# Substitutions in a minibinder against a Pseudomonadota aminotransferase

The surface this binder covers on a Pseudomonadota aminotransferase includes a tryptophan-bearing loop and helices near the N-terminus, a central helix with its neighboring strand, and a C-terminal stretch made mostly of loops.

Target sequence: MSWPCSSSGWNLSADPSLELRRIAQQAIVHGGRLEAVARNWGCLPEQILDLSTGVYPGGPPAWLAQWFGQHAHLAARYPDDKGEPARTALSEALGVQPESVCVGAGAQAFIEVLVQAMGWRTLAIETPCYAEPLRAAQRAGCRIRSFAKSQGPAPADAVWITSPHNPDGALRDFPIGRRGVLDESYLPFVDRRRLGVMADVIRLGSLTKLFAIPGLRIGYVVARPDIIKKIRRWLPPWPVATPTLHLLPHLLQGAEERDASMAEVRRRLEKLLLRYGWQVLPSKASFVLARSPGRMPAFSEHRILVRMFPEWPELQGWVRFGLPAAQEGWNRLEAALHD

Starting 94-residue minibinder: MKMYLVKMEGVIYNEATMEEKSTEATMRVPRDDDNFIEDLLSLLAPYFKKAGLDLDKDGVEVFITDESIEFRLRDKDDENINVYVRVKIIKVID

Co-folded model of the target and the binder:
């Protein structure tokens, strides 16, 4: 018996996979969301202040367009099968050996395969959370052992920890003696360098949020080399485009400056929300979770897109704000908060 | 026949306006582990129909944890309207 009995004697996870596989095959896809919102509001996507994501507010590096123009010929070449030169560049930036690094098409590519690749039959995961690990576990027939922040993880084959956590932005420690995934996608890059290769823990990271390049699909895992080899068997051949692999070494040179800039912008947002009476949770991420002091502002009337959590009853009245960049965006946000 | 007494917490969410409307109910569901999810959906559909929503059961996403069953659905007629439901079993009743 892998679970304690509830007070009701009920175990919801006994055999949910058959029913869920039939129903969940119709999962909703969210492609083109900004454009769909723009149509609903009767405006252009460019007119929306998009605070619904945790992407770096200053946008991609200013040199990116010129770099692509100068390197368009890379599109004609199949990618390196081990993800070079990105793999080696990442290993150097993270302070680990290349054999402990695997690159993939965003952190999402790994989320989709890790549970199956590792053969975990039960997964403890903190909720409220980002839903994709839940979807991946269910598709793999893996039983989900949810827990609240205050409870700590239940017994399971593996634990899924996100630090900083989505949506509250706070750091989490990986539980001592456990195995599983530490998702560091929102951790300042300078702090990722200190983690090293963790025994029986798969570090999972995104590079797209820090560099504001979500369309280029680049992420990584760090783990023991034997685990890396196991994971690679589940990835498609050529998982990352050649231009993206060659771009990454140049992107990494700017990581520390972006970490510092993001922290400054986050603090400004925290102060603004506090000034308008919001309950603000301290954050180490590229977003802030805050609770409205009363009536929710009409963000849509100001062409502001924020992240609400209707899927989590415990987050009713809470909003996750991404970080504004331009002064016009700051002015628009303040106007909405004032109303 | 043995039944589960369940608590349902629901939120109707309009993506266009970012407005939420909460609802909750207690429901009785047959104790049939093989059909439990379908039985729940069969109770949820008429519940929300009274609020004017025609839920798209073909597009439902279901998450089962050791604590709850969570449904994510969309209205058939208005793609901006989403429904999120959390169900917890309170007890078995005879």
């Amino acid at each position: 018996m892998s679970w304690p009995c509830s007070s009701s004697g009920w175990n919801l996870s006994a055999d949910p996979s058959l029913e869920l596989r039939r129903i969940a095959q119709q999962a909703i896809v969210h492609g083109g969301r900004l454009e769909a919102v723009a149509r609903n509001w009767g405006c252009l996507p460019e007119q929306i202040l998009d605070l619904s994501t945790g992407v770096y507010p200053g946008g991609p590096p200013a040199w990116l367009a010129q770099w692509f123009g100068q390197h368009a010929h890379l599109a004609a070449r199949y990618p390196d099968d081990k993800g070079e030169p990105a793999r080696t560049a990442l290993s150097e930036a993270l302070g680990v050996q290349p054999e402990s690094v695997c690159v993939g098409a965003g952190a999402q590519a790994f989320i989709e395969v890790l549970v199956q690749a590792m053969g975990w039959r039960t997964l403890a995961i903190e909720t409220p959370c980002y839903a994709e690990p839940l979807r991946a576990a269910q598709r793999a027939g893996c039983r989900i052992r949810s827990f609240a922040k205050s409870q700590g993880p239940a017994p399971a084959d593996a634990v899924w920890i996100t630090s900083p956590h989505n949506p509250d932005g706070a750091l989490r420690d990986f539980p001592i003696g456990r195995r599983g995934v530490l998702d560091e996608s929102y951790l300042p890059f300078v702090d990722r360098r200190r983690l090293g290769v963790m025994a029986d823990v798969i570090r999972l990271g995104s590079l797209t949020k820090l560099f504001a390049i979500p369309g280029l699909r680049i992420g990584y895992v760090v783990a023991r080399p034997d685990i890396i080899k196991k994971i690679r068997r589940w990835l498609p051949p050529w998982p990352v485009a050649t231009p993206t692999l060659h771009l990454l070494p140049h992107l990494l040179q700017g990581a520390e400056e972006r970490d510092a800039s993001m922290a400054e912008v986050r603090r400004r947002l925290e102060k603004l929300l506090l000034r308008y009476g919001w309950q603000v949770l301290p954050s180490k991420a590229s977003f802030v979770l805050a609770r409205s002091p009363g009536r929710m502002p009409a963000f849509s009337e100001h062409r502001i897109l924020v992240r609400m959590f209707p899927e989590w009853p415990e987050l009713q009245g809470w909003v996750r704000f991404g970080l504004p960049a331009a002064q016009e965006g700051w002015n628009r946000l303040e106007a909405a908060l004032h109303d | 026949m043995k039944m589960y007494l369940v608590k349902m917490e629901g939120v109707i969410y309009n993506e266009a306006t970012m407005e939420e409307k909460s609802t909750e109910a207690t429901m009785r569901v047959p104790r049939d582990d093989d059909n439990f999810i379908e039985d729940l959906l069969s109770l949820l559909a008429p519940y929300f129909k009274k609020a004017g929503l025609d839920l798209d059961k073909d597009g439902v996403e279901v998450f089962i944890t050791d604590e709850s069953i969570e449904f994510r659905l969309r209205d058939k007629d208005d793609e901006n309207i989403n429904v999120y439901v959390r169900v917890k079993i309170i007890k078995v009743i005879d």

All structures and effects on binding here are computed, so treat them as plausible estimates rather than measurements.

In the starting model, the binder's third strand and following loop run along target Leu134, Arg135, Gln138 and Ile144. Its first, second and fifth strands cover the area around target Pro310, while binder Tyr4, Phe36 and Ile89 meet target Trp10. Each design modifies the best one so far, called the incumbent, and all substitutions are in the binder.

## Design 1: D66Y

D66Y underperforms the starting design by a wide margin in silico and is dropped. Binder Asp66, in the loop after the third strand, forms a salt bridge with target Arg145 and hydrogen bonds to the backbone of target Ile144 and Ser146. Tyrosine removes the charge and adds a large ring, which may not fit this closely paired loop. The variant has no reliable pose to check that against.

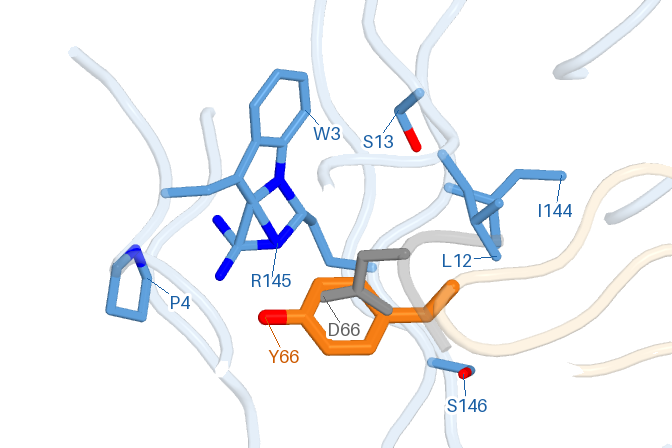
D66Y overlaid on the earlier pose near target Ile144, Arg145 and Ser146, with the old side chain gray, the new one orange and target residues blue. Each close-up shows one of several predicted models, with close polar atoms joined by dashes; the text follows the consensus of the predictions, so the two can differ.

## Design 2: Y4F/E20D/F63K/R86F

In silico, Y4F/E20D/F63K/R86F badly underperforms the incumbent. Beforehand, binder Tyr4 rests on target Trp10, binder Glu20 on target Met308 and Pro310, and binder Phe63 on the central helix, while binder Arg86 pairs with target Glu314.

The variant cannot be placed with confidence. Losing that salt bridge and putting lysine beside target Arg135 are both plausible costs, but their effects cannot be separated. Nothing is kept.

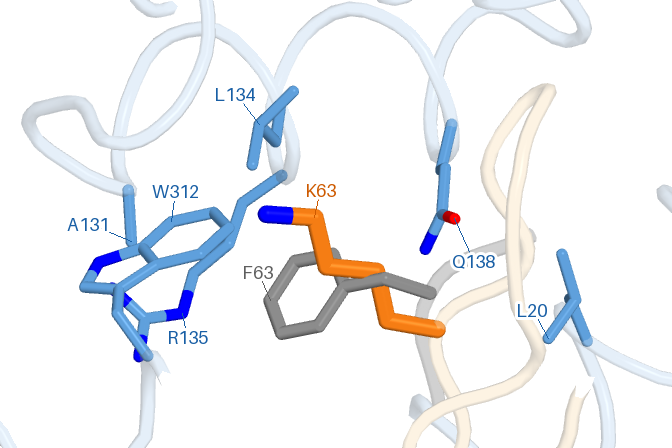
F63K overlaid on the earlier pose beside target Leu134, Arg135 and Gln138.

## Design 3: Y4W/F63W/I64M/R72H

Y4W/F63W/I64M/R72H also underperforms heavily in silico and is discarded. Binder Ile64, on the third strand, originally lies against target Leu12, Pro16 and Leu20. Binder Arg72, on the fourth, contacts target Glu311 near the like-charged target Arg135. The new tryptophans might crowd target Trp10 and the central helix, although no dependable pose emerges to show which substitution matters.

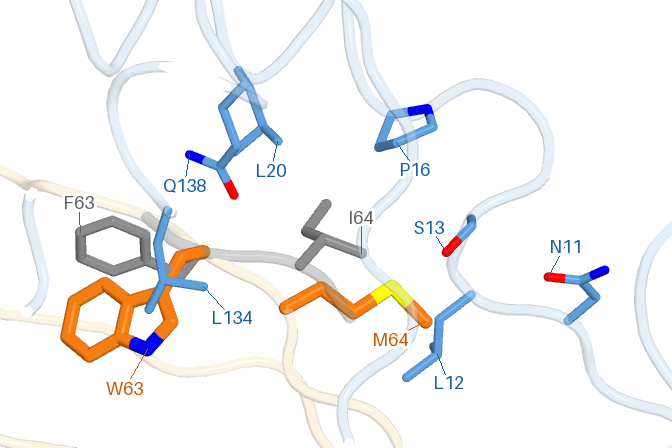
I64M and F63W superimposed on the earlier pose, with target Leu12, Pro16, Leu20, Leu134 and Gln138.

## Design 4: F36Y/I64L

With F36Y/I64L, the binder greatly underperforms in silico, so the starting design stays. The pair adds a hydroxyl to the first-helix ring that meets target Trp10 and moves the branch point of the side chain facing target Leu12 and Leu20. Even these conservative changes leave the pose uncertain, suggesting that at least one site is sensitive to shape or polarity.

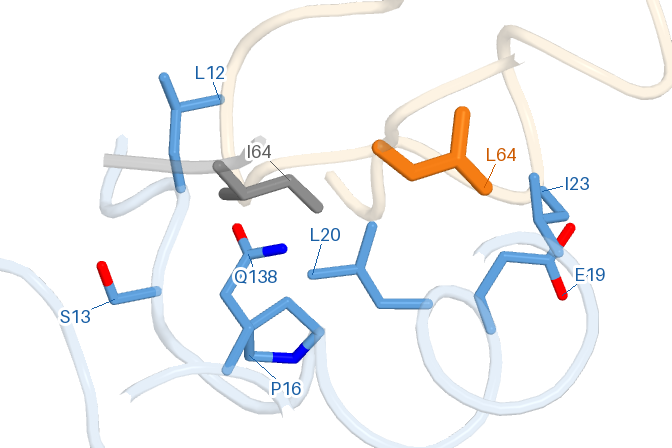
I64L laid over the earlier pose among target Leu12, Pro16, Leu20 and Gln138.

## Design 5: Y4V/L41V/R72S/Y84R

Y4V/L41V/R72S/Y84R sharply underperforms in silico and is set aside. Binder Tyr84, on the fifth strand, originally covers target Pro310 and Glu311, and aromatic rings generally suit proline. Binder Leu41 only grazes target Ile23. The variant gives up the rings facing target Pro310 and Trp10 and shortens the arginine beside target Glu311. Lost packing is a reasonable guess, with no trustworthy pose to support it.

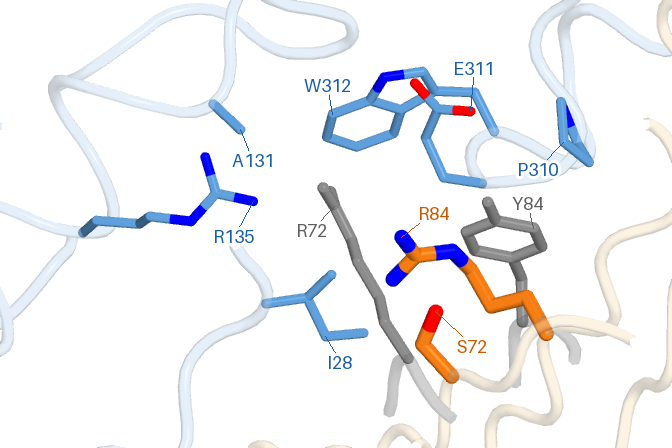
R72S and Y84R overlaid on the earlier pose near target Arg135, Pro310 and Glu311.

## Design 6: A16L

A16L roughly matches the incumbent in silico and is not adopted. In this binder loop, alanine and leucine both contact target Asn40 and make a backbone hydrogen bond to target Trp41, so the extra bulk seems to add little. The pose shifts, losing some packing on target Trp10 and Leu20 but also separating binder Glu38 from the like-charged target Glu19.

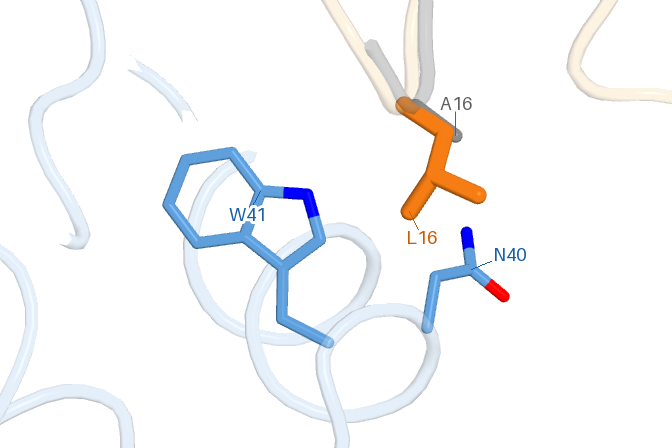
A16L beside target Asn40 and Trp41.

## Design 7: F63L

F63L outperforms the starting design in silico and becomes the incumbent. Binder Phe63 spreads across target Leu134, Arg135 and Gln138, whereas leucine engages just Leu134. A smaller hydrophobic side chain may let the third strand sit more comfortably against the central helix.

The pose shifts and sheds the same outlying contacts as with A16L. Since that design gains nothing, those changes alone are unlikely to explain this result.

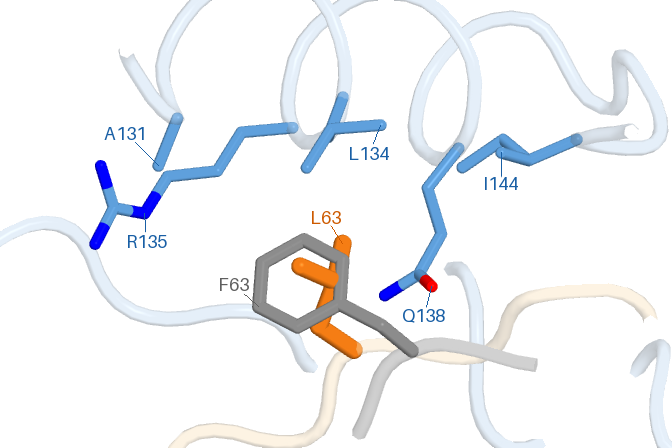
F63L against target Leu134, Arg135 and Gln138.

## Design 8: V11T/S22P/D34E/N35K

Added to F63L, V11T/S22P/D34E/N35K outperforms the incumbent in silico, and the whole set carries forward. On the second strand, binder Pro22 nestles against target Gln316, which serine only brushes in the incumbent. On the first, binder Thr11 keeps valine's contact with target Pro310 but gives up Gln316. Binder positions 34 and 35 have little or no contact before or after.

Elsewhere, binder Glu20 gains a hydrogen bond to the backbone of target Gly317, and binder Glu61 and Ile64 pick up target Ala27 and Leu12, respectively. The benefit may come from better overall seating, and no single substitution can claim it.

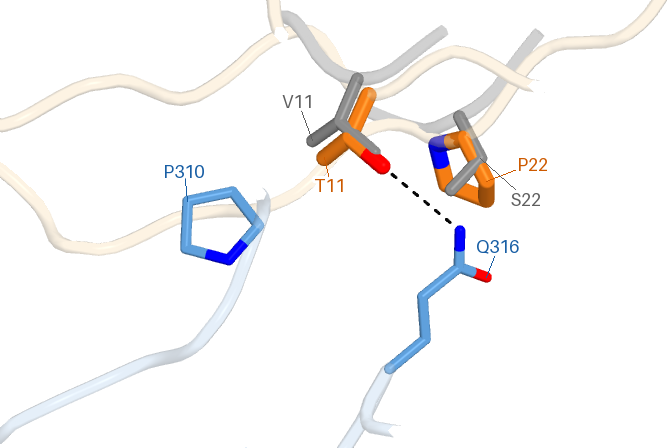
V11T and S22P with target Pro310 and Gln316.

## Design 9: E20D/D33M/E61Y/R74E

The E20D/D33M/E61Y/R74E variant severely underperforms in silico and is dropped. In the incumbent, binder Glu20 reaches target Met308 and Gly317, and binder Glu61 on the third strand forms a salt bridge with target Arg135. Binder Asp33 and Arg74 have little or no contact. Shortening Glu20 or removing the charge of Glu61 could be responsible, but the new pose is too uncertain to tell.

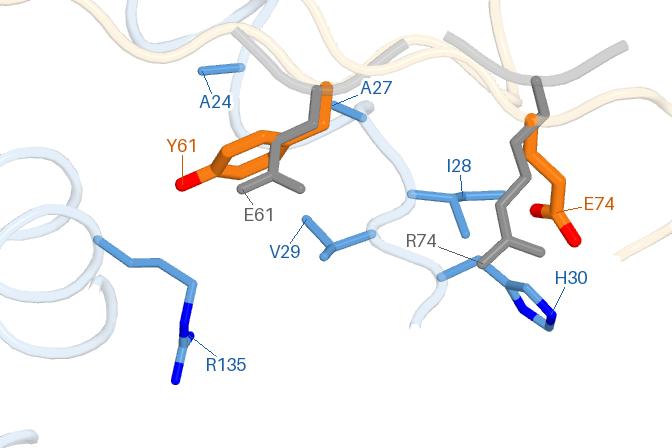
E61Y and R74E near target Ala27, Ile28 and Arg135.

## Design 10: R31N

R31N comes out about level in silico, leaving the incumbent in place. Binder Arg31 hydrogen bonds from a loop to target Ser2, while asparagine finds no lasting partner. The pose moves, and some packing on target Trp3 and Leu12 disappears. The contacts do not explain why this costs so little, though the target's extreme N-terminus may be a weak anchor.

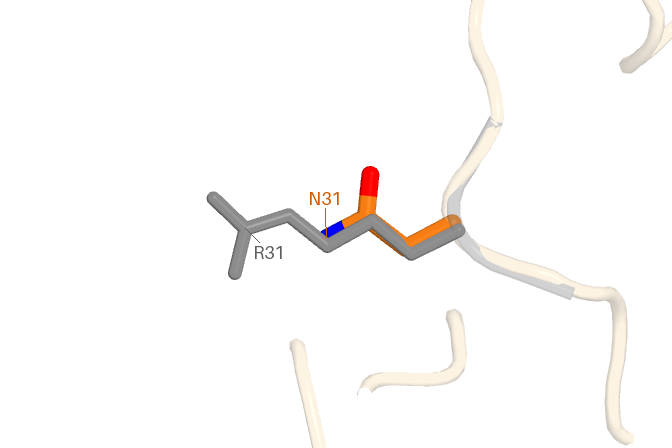
R31N with the old binder laid onto the new pose and no target residue near enough to draw.

## Design 11: T11V/E20D/E61S/E67A

T11V/E20D/E61S/E67A underperforms in silico and is not kept. Binder Asp20 loses glutamate's contacts with target Met308 and Gly317, presumably for lack of reach. Binder Ser61 trades the salt bridge to target Arg135 for a hydrogen bond. Binder Val11 still meets target Pro310, and loop position 67 stays marginal. The pose also shifts, taking binder Pro22 off target Gln316, so several losses may add up.

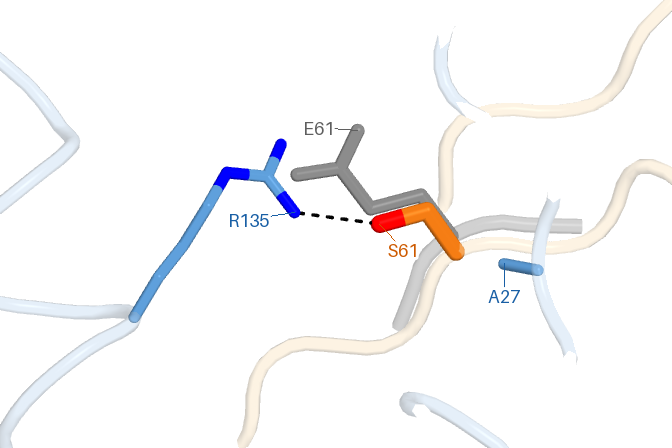
E61S beside target Ala27 and Arg135.

## Design 12: F36L/I89L

In silico, F36L/I89L outperforms the incumbent and replaces it. By this stage binder Phe36 has no persistent target contact, and leucine restores packing against target Trp10. On the fifth strand, binder Ile89 touches target Trp3, Trp10 and Leu12, whereas Leu89 settles on target Gly9 and Trp10.

Together the leucines appear to fit the tryptophan's loop better, even though binder Asp66 loses a hydrogen bond to target Ser146. Neither is tested alone.

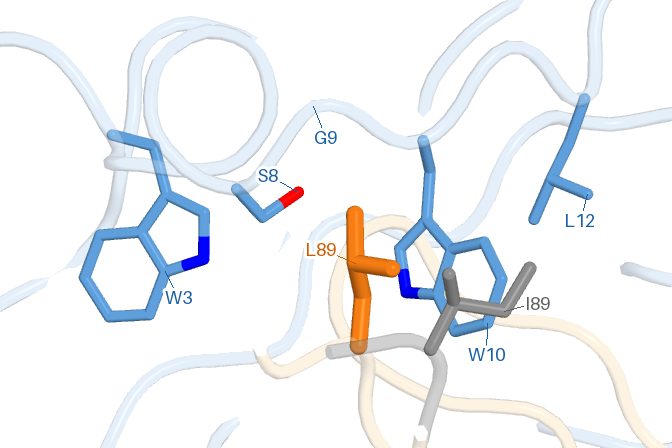
I89L with target Trp3, Gly9, Trp10 and Leu12.

## Design 13: E67D

E67D performs on a par with the incumbent in silico and is not carried forward. Binder Glu67 makes a backbone hydrogen bond to target Trp10, while aspartate only skims target Trp10 and Ser146. Next door, binder Asp66 regains its salt bridge with target Arg145 but loses its bond to the Ser146 backbone. These changes may roughly cancel.

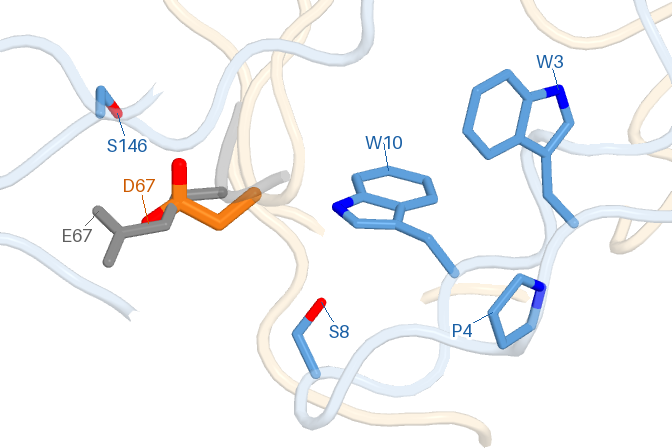
E67D near target Ser8, Trp10 and Ser146.

## Design 14: T65I

T65I essentially ties in silico, so the incumbent stands. Binder Thr65, just past the third strand, lies against target Ile144. Isoleucine makes only glancing contacts there and with neighbors such as target Leu134 and Trp312. Packing gained on target Arg135 and Leu20 may be offset by losses at target Ile23 and Ser146.

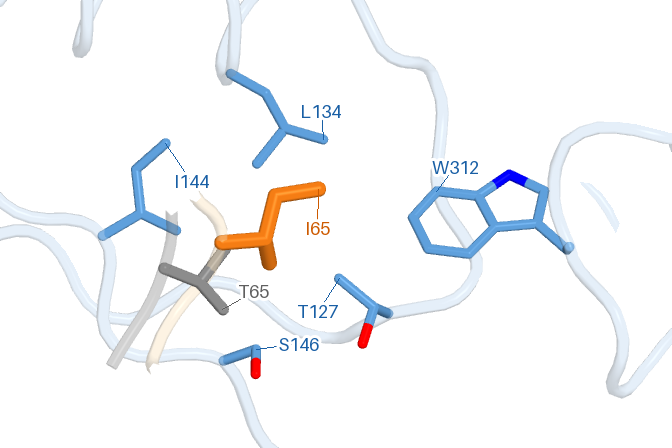
T65I among target Leu134, Ile144, Ser146 and Trp312.

## Design 15: M18Q/E20Q/L63I/L89G

M18Q/E20Q/L63I/L89G underperforms by a large margin in silico and is rejected. Binder Met18, on the second strand, occupies a mostly hydrophobic patch formed by target Trp41, Phe299, Ser300, Leu305 and Val306. In the shifted pose, glutamine leaves the aromatic rings and bonds to the backbone of target Ile304 and Val306.

Binder Gln20 keeps target Met308 but loses the Gly317 bond, binder Ile63 keeps target Leu134 but loses Gln138, and binder Gly89 has no side chain to offer target Trp10. The new hydrogen bonds apparently do not repay these combined losses.

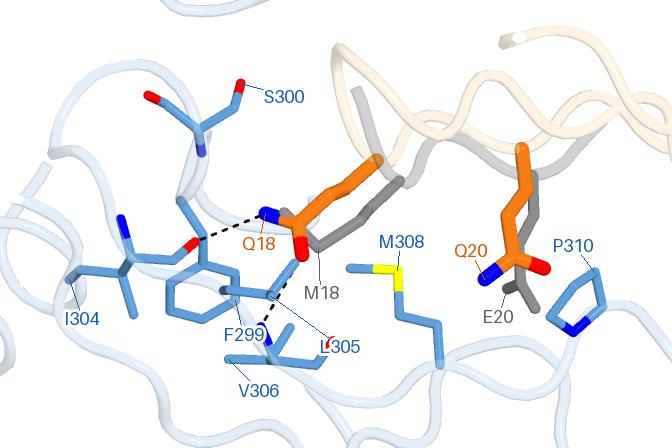
M18Q and E20Q with target Phe299, Ile304, Leu305, Val306 and Met308.

## The final design and what the predictions favor

The best overall is design 12, which carries V11T/S22P/D34E/N35K/F36L/F63L/I89L. It far outperforms the start in silico, and its interface is predicted with confidence.

Final sequence: MKMYLVKMEGTIYNEATMEEKPTEATMRVPRDDEKLIEDLLSLLAPYFKKAGLDLDKDGVEVLITDESIEFRLRDKDDENINVYVRVKLIKVID

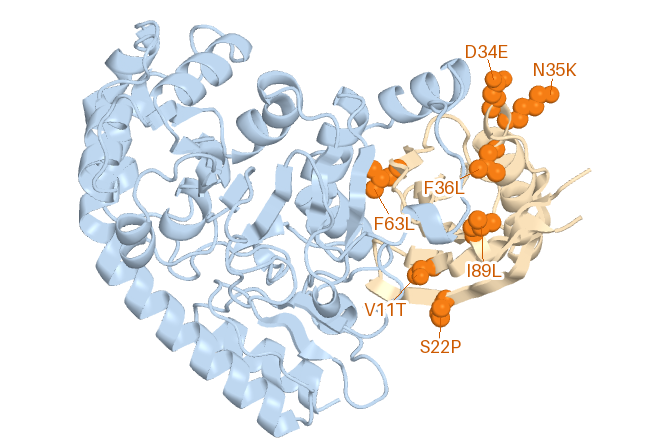
The final complex, with the target pale blue, the binder pale orange and side chains that differ from the start as orange spheres.

Along the target's central helix and strand, the predictions favor backbone hydrogen bonds from binder Val62 and Ile64 to target Gln138, and from binder Asp66 to target Ile144. They favor leucine over phenylalanine at binder position 63, facing target Leu134, and strongly favor aspartate over tyrosine at 66. Both side-chain preferences come from single substitutions.

The other preferences rest on grouped substitutions and modelled contacts, so they are less certain. Target Trp10 is best served by hydrophobic neighbors, here binder Tyr4, Leu36 and Leu89, with binder Ile64 on nearby target Leu12. The C-terminal surface suits binder Met18 in the hydrophobic patch, binder Tyr13 and Tyr84 over target Pro310, and binder Pro22 against target Gln316. Long charged side chains supply polar links: binder Glu20 to target Gly317, binder Glu61 to target Arg135, and binder Arg86 to target Glu314.

The predictions argue against tyrosine at binder position 66 and, more tentatively, against shortening Glu20, neutralizing Glu61, making position 18 polar or removing the side chain at 89. Extra hydrophobic bulk at binder positions 16 and 65 brings no clear predicted benefit.